# Redesigning a minibinder against a DUF1643 domain-containing protein, one step at a time

The target is a bacterial DUF1643 domain-containing protein.

Target sequence: MARAEELRALEPASGAVISDCGLYRYRLWRRWGAGPTCVFIMLNPSTADAKQDDPTIRRCIGFAKREGCGGLVVANLFAYRATSPKDMKAASDPVGPKNDEHLRWCADLATGPVIAGWGTHGSFMGRAAVVRRMLSGRISHLGLTAAGEPRHPLYLKGDAILRALAAEKEGESDAP

Starting binder, a 73-residue minibinder: MKSLREIREVIKSFDKELRDALSMLVFLEMIEGPSPGIAKILERARSTVKSDEKAKRELLRDALEEIRKELSQ

Computed backbone of the complex, before any changes:
Amino acid sequence: MARAEELRALEPASGAVISDCGLYRYRLWRRWGAGPTCVFIMLNPSTADAKQDDPTIRRCIGFAKREGCGGLVVANLFAYRATSPKDMKAASDPVGPKNDEHLRWCADLATGPVIAGWGTHGSFMGRAAVVRRMLSGRISHLGLTAAGEPRHPLYLKGDAILRALAAEKEGESDAP
Amino acid sequence: MKSLREIREVIKSFDKELRDALSMLVFLEMIEGPSPGIAKILERARSTVKSDEKAKRELLRDALEEIRKELSQ
Repeated sequence: MARAEELRALEPASGAVISDCGLYRYRLWRRWGAGPTCVFIMLNPSTADAKQDDPTIRRCIGFAKREGCGGLVVANLFAYRATSPKDMKAASDPVGPKNDEHLRWCADLATGPVIAGWGTHGSFMGRAAVVRRMLSGRISHLGLTAAGEPRHPLYLKGDAILRALAAEKEGESDAP
Repeated sequence: MKSLREIREVIKSFDKELRDALSMLVFLEMIEGPSPGIAKILERARSTVKSDEKAKRELLRDALEEIRKELSQ
């Protein structure tokens, strides 16, 4: 029989895996109750850390709650911690040496939906295409930009519908 | 990781109470790293999908016990 004490002991659970050098955040998690764990795959880490939420993390939690989840894990196309895509793109290794390992770990252990929300900058270095193939069949999205990238959660309506993310984007490589 | 998509499908086959308990164990493994105790429960879950309700109740009891053990550290 489930006990309220067991559920309370896990709330609030929050944390992050940050590299020893401090430059990379590979995973961030939040838990607020029992139930599945939702995974969001974003562009790169923002100012959020083990205990501090920003508007993006709060929006991801909202969507996870809508999907009936009791927890959230955030992973990223690029693990490099930066306040802007420009600064992330300037890094010598924006992906991070362990990021693929962490992405697979999160996707493999997700008990709720795995949702992409990395936006148009995800195409940098062909990175979005690599991750779409690596996690083929395991990623959903809540809407696409005109360029076919999964839209950032801050630009989604609350009633956006989950759809499967194709392993390859339609159409743009052969455009006249 | 081998067959992890399979474990999500296994977990989804159970009622809400067992699904929540197993999801919590997977979450604890996700944040703390591999655990032999959790692995044993998850392996039993695979063999319990087509079992009777008694076996599912026993799995739930043992899953909740494992959560308690993991939290006591």

The structures below are predictions, and the verdicts on binding come from computed scores of those predicted interfaces, not from measurements.

1. The first mutant carried M30T + I31Y, two neighbouring changes in the binder's second helix. In the starting design, Met30 lay against the target's Val73, Cys106 and Leu109, and its backbone hydrogen-bonded to Arg27 and Trp105. Ile31 rested on the target's Trp29. In silico, the M30T + I31Y variant's affinity declined sharply relative to the running best, which remained the starting design. Neither new residue was placed reliably in the model. Threonine is smaller and more polar than methionine, so lost greasy contact may have contributed, but the pair cannot show which mutation did the harm.

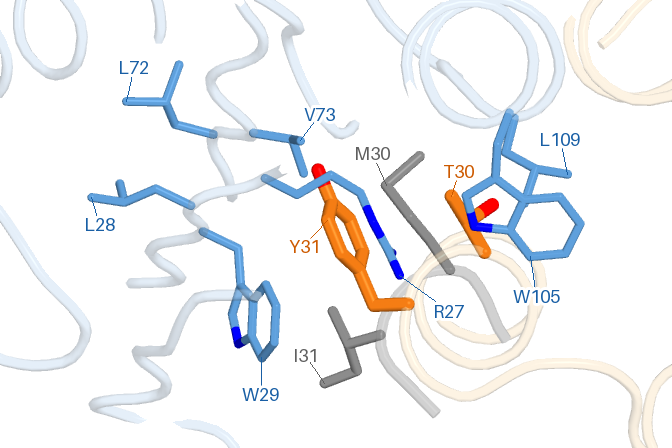
M30T and I31Y laid onto the earlier design's pose, with the old side chains in gray, the new ones in orange and the target's Arg27, Leu28, Trp29, Leu72, Val73, Trp105 and Leu109 in blue. Only one of the repeated predictions is pictured each time, with dashes for its possible hydrogen bonds; some don't hold up in repeat predictions, and the text doesn't count them.

2. The next mutant was M24L, also in the second helix. Met24 had been in contact with the target's Leu10 and Arg31. Compared with the running best, M24L was predicted to preserve affinity for the target, and the starting design stayed in place. Leu24 kept both contacts and added Leu7. One hydrophobic side chain had replaced another of similar size, which probably explains the small effect.

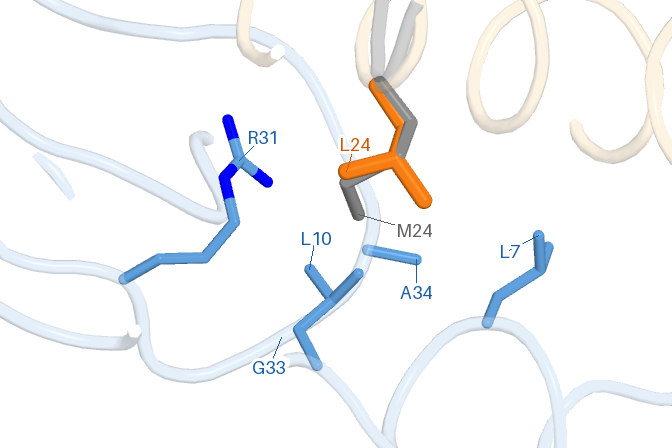
M24L, shown with the target's Leu7, Leu10, Arg31, Gly33 and Ala34.

3. This mutant joined L4K, in the first helix, to F27V, in the second. Leu4 had touched the target's Asp108 and Leu109, while Phe27 had sat among Trp29, Arg31 and Thr37. With L4K + F27V present, the binder's hold on the target was predicted to loosen greatly, so the starting design was kept. The model put the binder in a different pose: Lys4 had no lasting contact with the target, and Val27 met Leu154 instead of its former partners. Valine is smaller than phenylalanine and has no aromatic ring, a likely handicap, though L4K may share the blame.

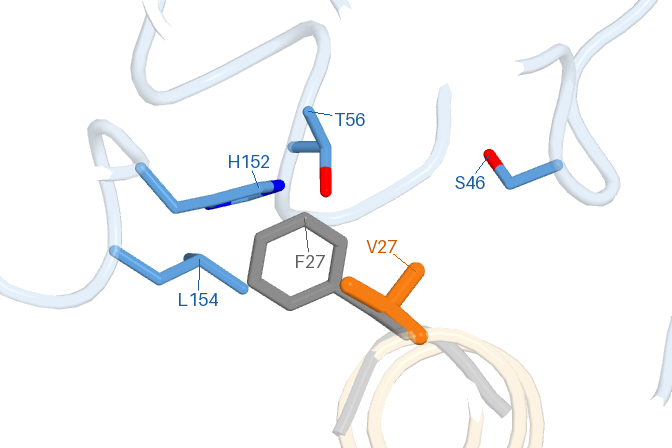
F27V, with the old binder laid onto the new pose and the target's Ser46, Thr56, His152 and Leu154 drawn.

4. F27L tested the same helix position alone. The residue being replaced was again Phe27, with its contacts to the target's Trp29, Arg31 and Thr37. In silico, the F27L variant's affinity fell far below that of the running best, and the starting design was retained. The model gave no trustworthy placement for Leu27. Leucine is hydrophobic but not aromatic, which suggests that greasiness alone does not replace the ring here.

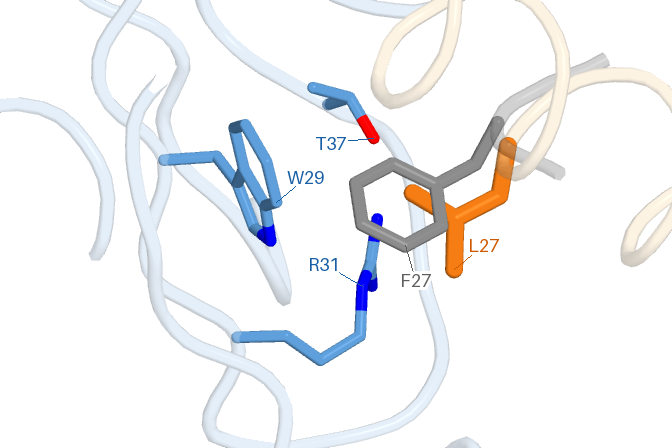
F27L, shown with the target's Trp29, Arg31 and Thr37.

5. Here D20G, in the second helix, was combined with L71F, in the fourth. Asp20 had lain against the target's Ala34, and Leu71 against its Leu10. Compared with the running best, D20G + L71F was predicted to reduce affinity for the target by a wide margin, and the starting design stood. Neither replacement could be positioned with confidence. Glycine makes helices more flexible, which may have hurt, but the pair leaves the contribution of each mutation open.

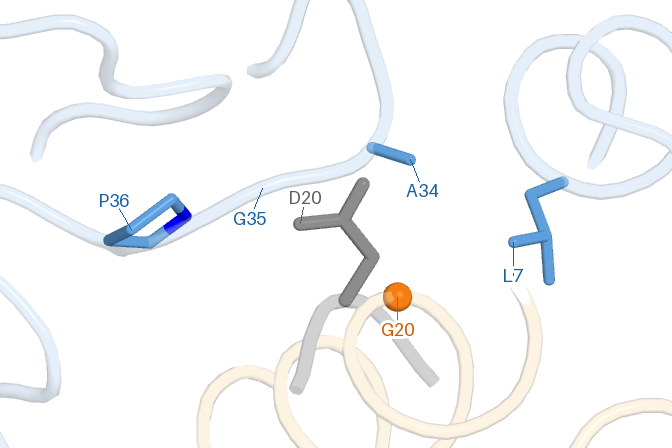
D20G, shown with the target's Leu7, Ala34, Gly35 and Pro36.

6. M24E returned to the second-helix position that had faced the target's Leu10 and Arg31, this time with a negatively charged residue. With M24E present, the binder's hold on the target was predicted to stay about the same, and the starting design was kept. The pose shifted. Glu24 formed salt bridges with the target's Arg8 and Arg31, Leu71 gained contacts with Leu7 and Glu11, and Arg68 lost its salt bridge with Glu6. New charge pairing probably offset the lost hydrophobic contact.

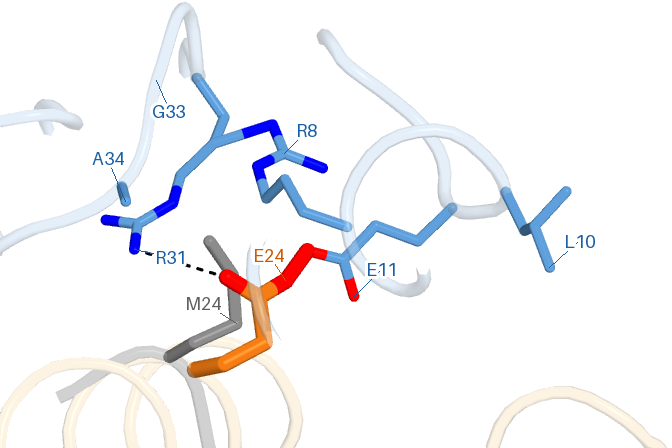
M24E, shown with the target's Arg8, Leu10, Glu11, Arg31, Gly33 and Ala34.

7. E32R reversed a charge near the end of the second helix, where Glu32 had made no steady contact with the target. In silico, the E32R variant's affinity improved over the running best, so E32R was carried forward. Arg32 had no steady partner in this model either, and elsewhere Met24 lost its contact with Leu10. The listed contacts therefore do not explain the gain.

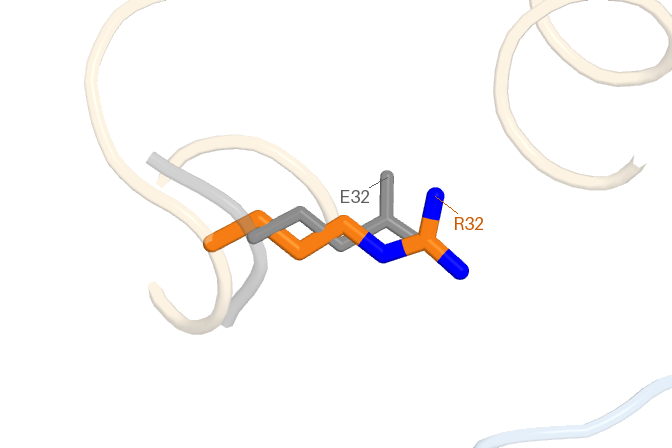
E32R, with no target residue close enough to be drawn.

8. On the E32R background, the next mutant paired D20V with S23P, one helical turn apart. Asp20 touched the target's Ala34, and Ser23 touched its Gly35. Compared with the running best, D20V + S23P was predicted to reduce affinity for the target, and the E32R design remained in place. Val20 now met Ala4 rather than Ala34, while Pro23 kept Gly35 and added Thr111. Proline fits poorly inside a helix and may have contributed, although the two mutations were not separated.

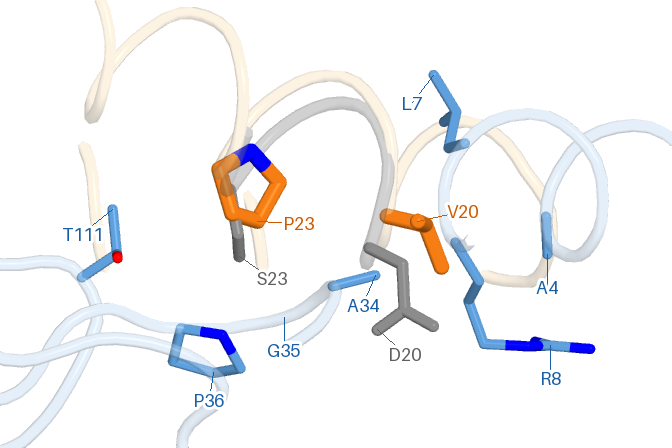
D20V and S23P, shown with the target's Ala4, Leu7, Arg8, Ala34, Gly35, Pro36 and Thr111.

9. L4E + F27Q came next. In the E32R design, Leu4 no longer had a steady target contact, while Phe27 still packed among Trp29, Arg31 and Thr37. With L4E + F27Q present, the binder's hold on the target was predicted to loosen greatly, and the running best did not change. The model could not settle either new side chain. Glutamine is polar and lacks an aromatic ring, a plausible problem at position 27, but the effect of L4E cannot be ruled out.

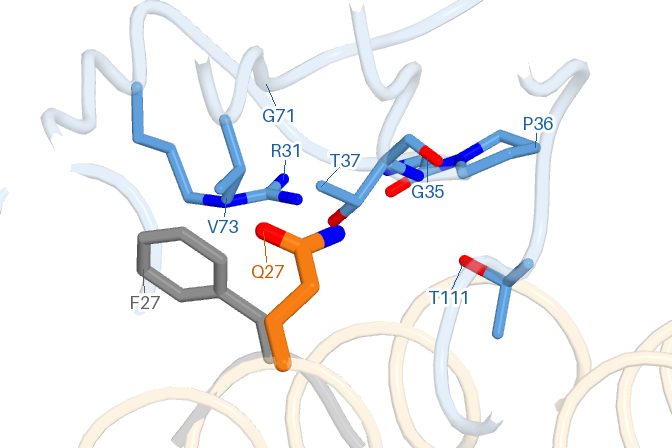
F27Q laid onto the earlier design's pose, with the target's Arg31, Gly35, Pro36, Thr37, Gly71, Val73 and Thr111.

10. F27H placed a smaller, more polar aromatic residue where Phe27 had contacted the target's Trp29, Arg31 and Thr37. In silico, the F27H variant's affinity declined relative to the running best, and E32R remained the only mutation carried forward. His27 still touched Trp29 and Arg31, and its side chain hydrogen-bonded to Thr37 and to the backbone of Pro12. Met30 lost its contact with Cys106. The added hydrogen bonds apparently did not make up for phenylalanine's larger hydrophobic ring.

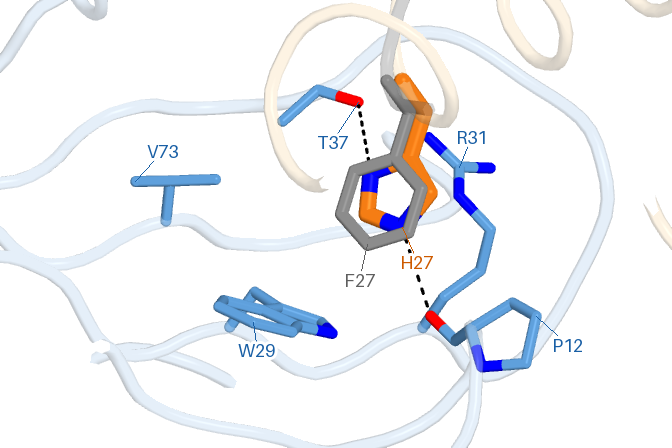
F27H, shown with the target's Pro12, Trp29, Arg31, Thr37 and Val73.

11. This mutant combined D20Q, in the second helix, with R68M, in the fourth. Asp20 rested against the target's Ala34, and Arg68 made only marginal contact with its Met1. Compared with the running best, D20Q + R68M was predicted to reduce affinity for the target, so the E32R design was kept. Gln20 held on to Ala34, Met68 reached Leu10, and Met24 gained Glu11. More contacts did not mean a better prediction, and nothing in them accounts for the decline.

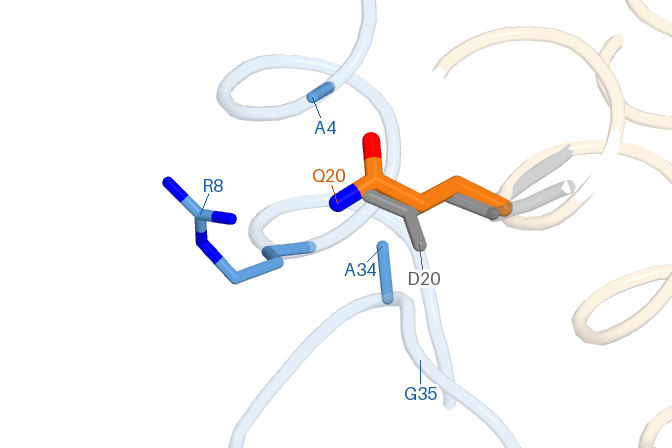
D20Q, shown with the target's Ala4, Arg8, Ala34 and Gly35.

12. D20L changed position 20 by itself, again starting from an aspartate against the target's Ala34. With D20L present, the binder's hold on the target was predicted to loosen, and the running best was unchanged. Leu20 preserved the Ala34 contact. Met24 exchanged Arg31 for Leu7, and Arg8 of the binder lost Gly112. Loss of aspartate's negative charge may matter, but no charged partner for it appeared among the contacts.

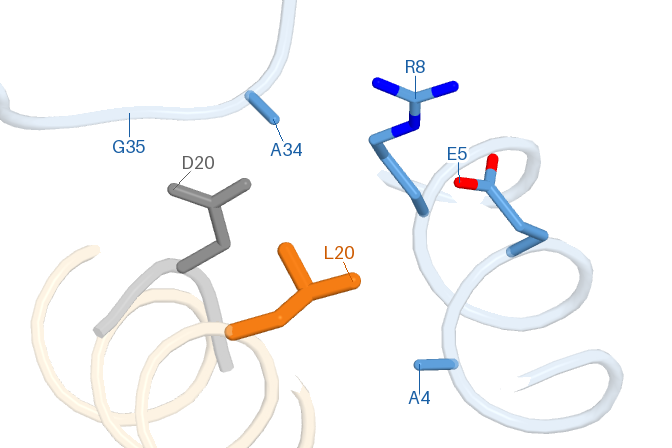
D20L, shown with the target's Ala4, Glu5, Arg8, Ala34 and Gly35.

13. V26L + F27P altered two adjacent residues of the second helix. Val26 had packed against the target's Leu109 and Thr111, and Phe27 against Trp29, Arg31 and Thr37. In silico, the V26L + F27P variant's affinity dropped far below that of the running best, which stayed as the E32R design. Neither residue had a dependable position in the model. Proline removes the aromatic ring and disfavors a helix, so it is a reasonable suspect, though V26L was never tested apart from it.

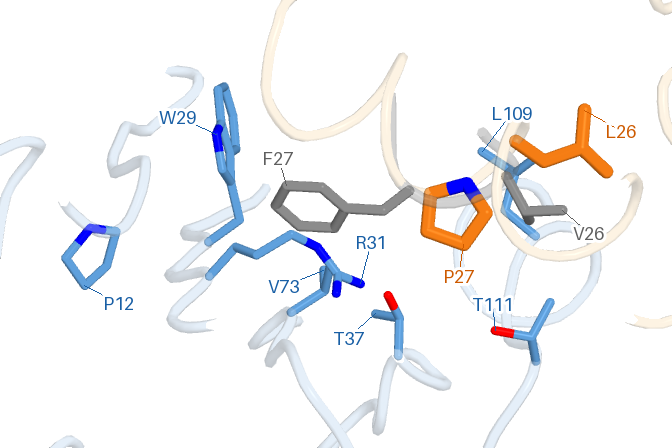
V26L and F27P, shown with the target's Pro12, Trp29, Arg31, Thr37, Val73, Leu109 and Thr111.

14. L4F + F27W installed a larger aromatic residue at each of two positions. Before the change, Leu4 lacked a steady target contact and Phe27 touched Trp29, Arg31 and Thr37. Compared with the running best, L4F + F27W was predicted to preserve affinity for the target, and the E32R design was retained. Phe4 met Asp108 and Leu109. Trp27 kept all of phenylalanine's partners and added Val73, while the binder's Arg5 gained Arg138. Keeping a hydrophobic aromatic residue at position 27 probably helped maintain the interface.

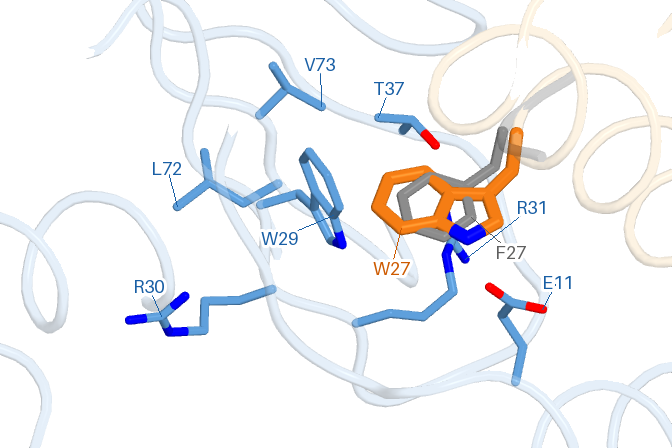
F27W, shown with the target's Glu11, Trp29, Arg30, Arg31, Thr37, Leu72 and Val73.

15. S23E + R68E introduced glutamates in the second and fourth helices. Ser23 had touched the target's Gly35, and Arg68 had only grazed Met1. With S23E + R68E present, the binder's hold on the target was predicted to tighten, and both mutations joined E32R in the running best. Glu23 reached Gly35, Pro36 and Thr111, whereas Glu68 had no steady contact. Met30 gained Ala110, and the binder's Arg8 lost Gly112. The longer side chain at position 23 may have helped, but the pair does not isolate its effect.

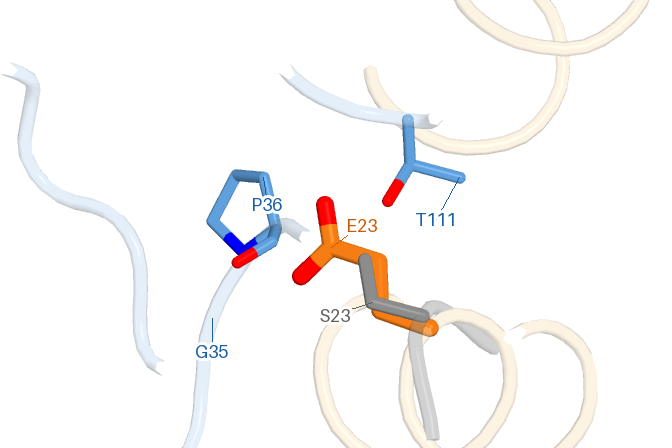
S23E, shown with the target's Gly35, Pro36 and Thr111.

16. M30T was now tried alone, on the new background. Met30 packed against the target's Thr37, Val73, Cys106, Leu109 and Ala110, with backbone hydrogen bonds to Arg27 and Trp105. In silico, the M30T variant's affinity declined steeply relative to the running best, which kept its three mutations. Thr30 had no reliable placement. A shorter, more polar side chain probably fills this largely hydrophobic site poorly.

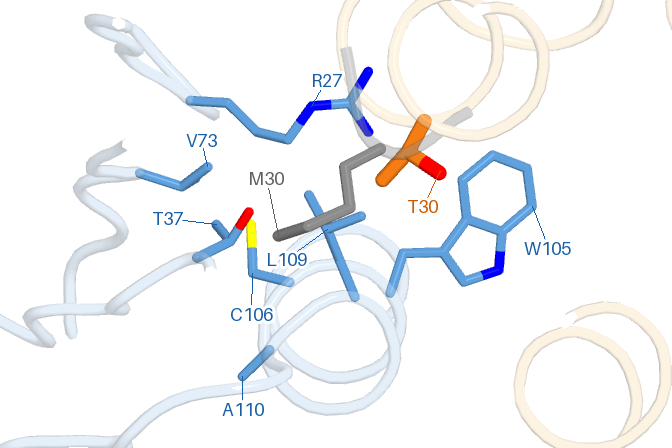
M30T, shown with the target's Arg27, Thr37, Val73, Trp105, Cys106, Leu109 and Ala110.

17. E29P changed the residue just before Met30. Glu29 had packed against the target's Trp105. Compared with the running best, E29P was predicted to reduce affinity for the target severely, and the three-mutation design stood. Pro29 made a backbone hydrogen bond to Trp105, and Glu23 formed one with Thr111. Met30, however, lost its own backbone hydrogen bond to Trp105 and its contact with Ala110. Proline's poor fit within a helix is a likely reason.

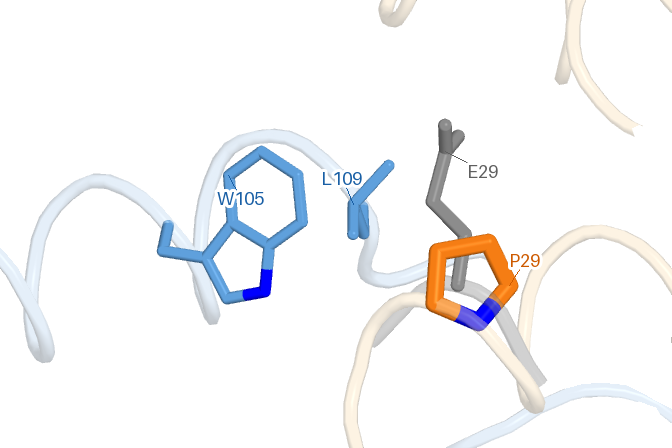
E29P, shown with the target's Trp105 and Leu109.

18. M30E put a charged residue at position 30, replacing the methionine that packed against Thr37, Val73, Cys106, Leu109 and Ala110 and hydrogen-bonded through its backbone to Arg27 and Trp105. With M30E present, the binder's hold on the target was predicted to loosen greatly, and the running best was left unchanged. Glu30 could not be placed with confidence. Negative charge is probably unwelcome in such largely hydrophobic surroundings.

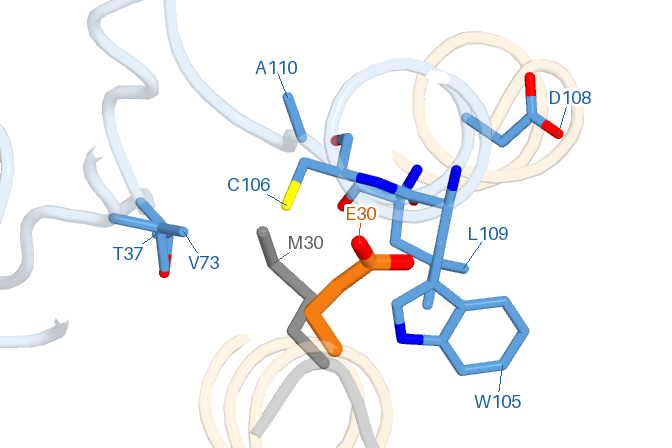
M30E laid onto the earlier design's pose, with the target's Thr37, Val73, Trp105, Cys106, Asp108, Leu109 and Ala110.

The overall best was therefore the starting design with S23E + E32R + R68E, predicted to bind far better than the start. In its final model, Arg32 formed a salt bridge with the target's Glu11, a contact not seen when E32R first appeared.

Final binder: MKSLREIREVIKSFDKELRDALEMLVFLEMIRGPSPGIAKILERARSTVKSDEKAKRELLRDALEEIEKELSQ

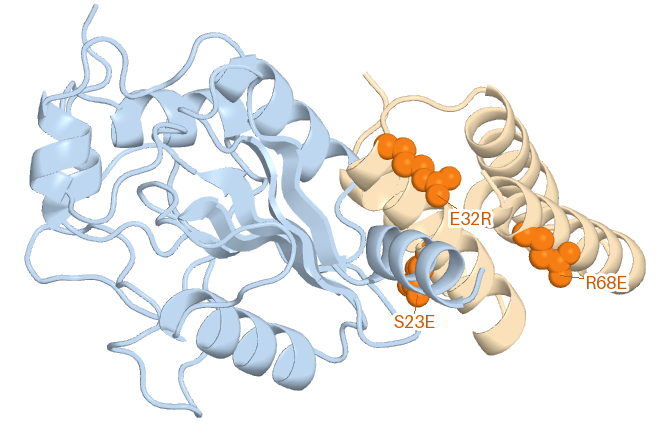
The whole final complex, with the target in pale blue, the binder in pale orange and the side chains that differ from the start as orange spheres.

What this target wants, as far as the predictions show, is a second helix with a hydrophobic core. Position 30 favors methionine, set among Val73, Cys106, Leu109 and Ala110 of the target; threonine and glutamate were both strongly disfavored there. Position 27 favors a large hydrophobic aromatic residue beside Trp29, Arg31 and Thr37. Phenylalanine served well, and tryptophan held up when paired with L4F. Histidine was worse, and leucine much worse. Valine, glutamine and proline also appeared in much weaker designs, but always with a second mutation.

Around that core, the predictions favor keeping aspartate at position 20, near Ala34. Leucine alone was worse there, and glycine, valine and glutamine fared poorly in combinations. Position 24 is more forgiving, accepting methionine, leucine or glutamate. Arginine at position 32 is favored, perhaps through Glu11, while glutamate at position 23, near Gly35, Pro36 and Thr111, is promising but was tested only alongside R68E. Proline is best avoided within the second helix: E29P was strongly disfavored on its own, and both other proline mutants also lost ground, though each carried another mutation.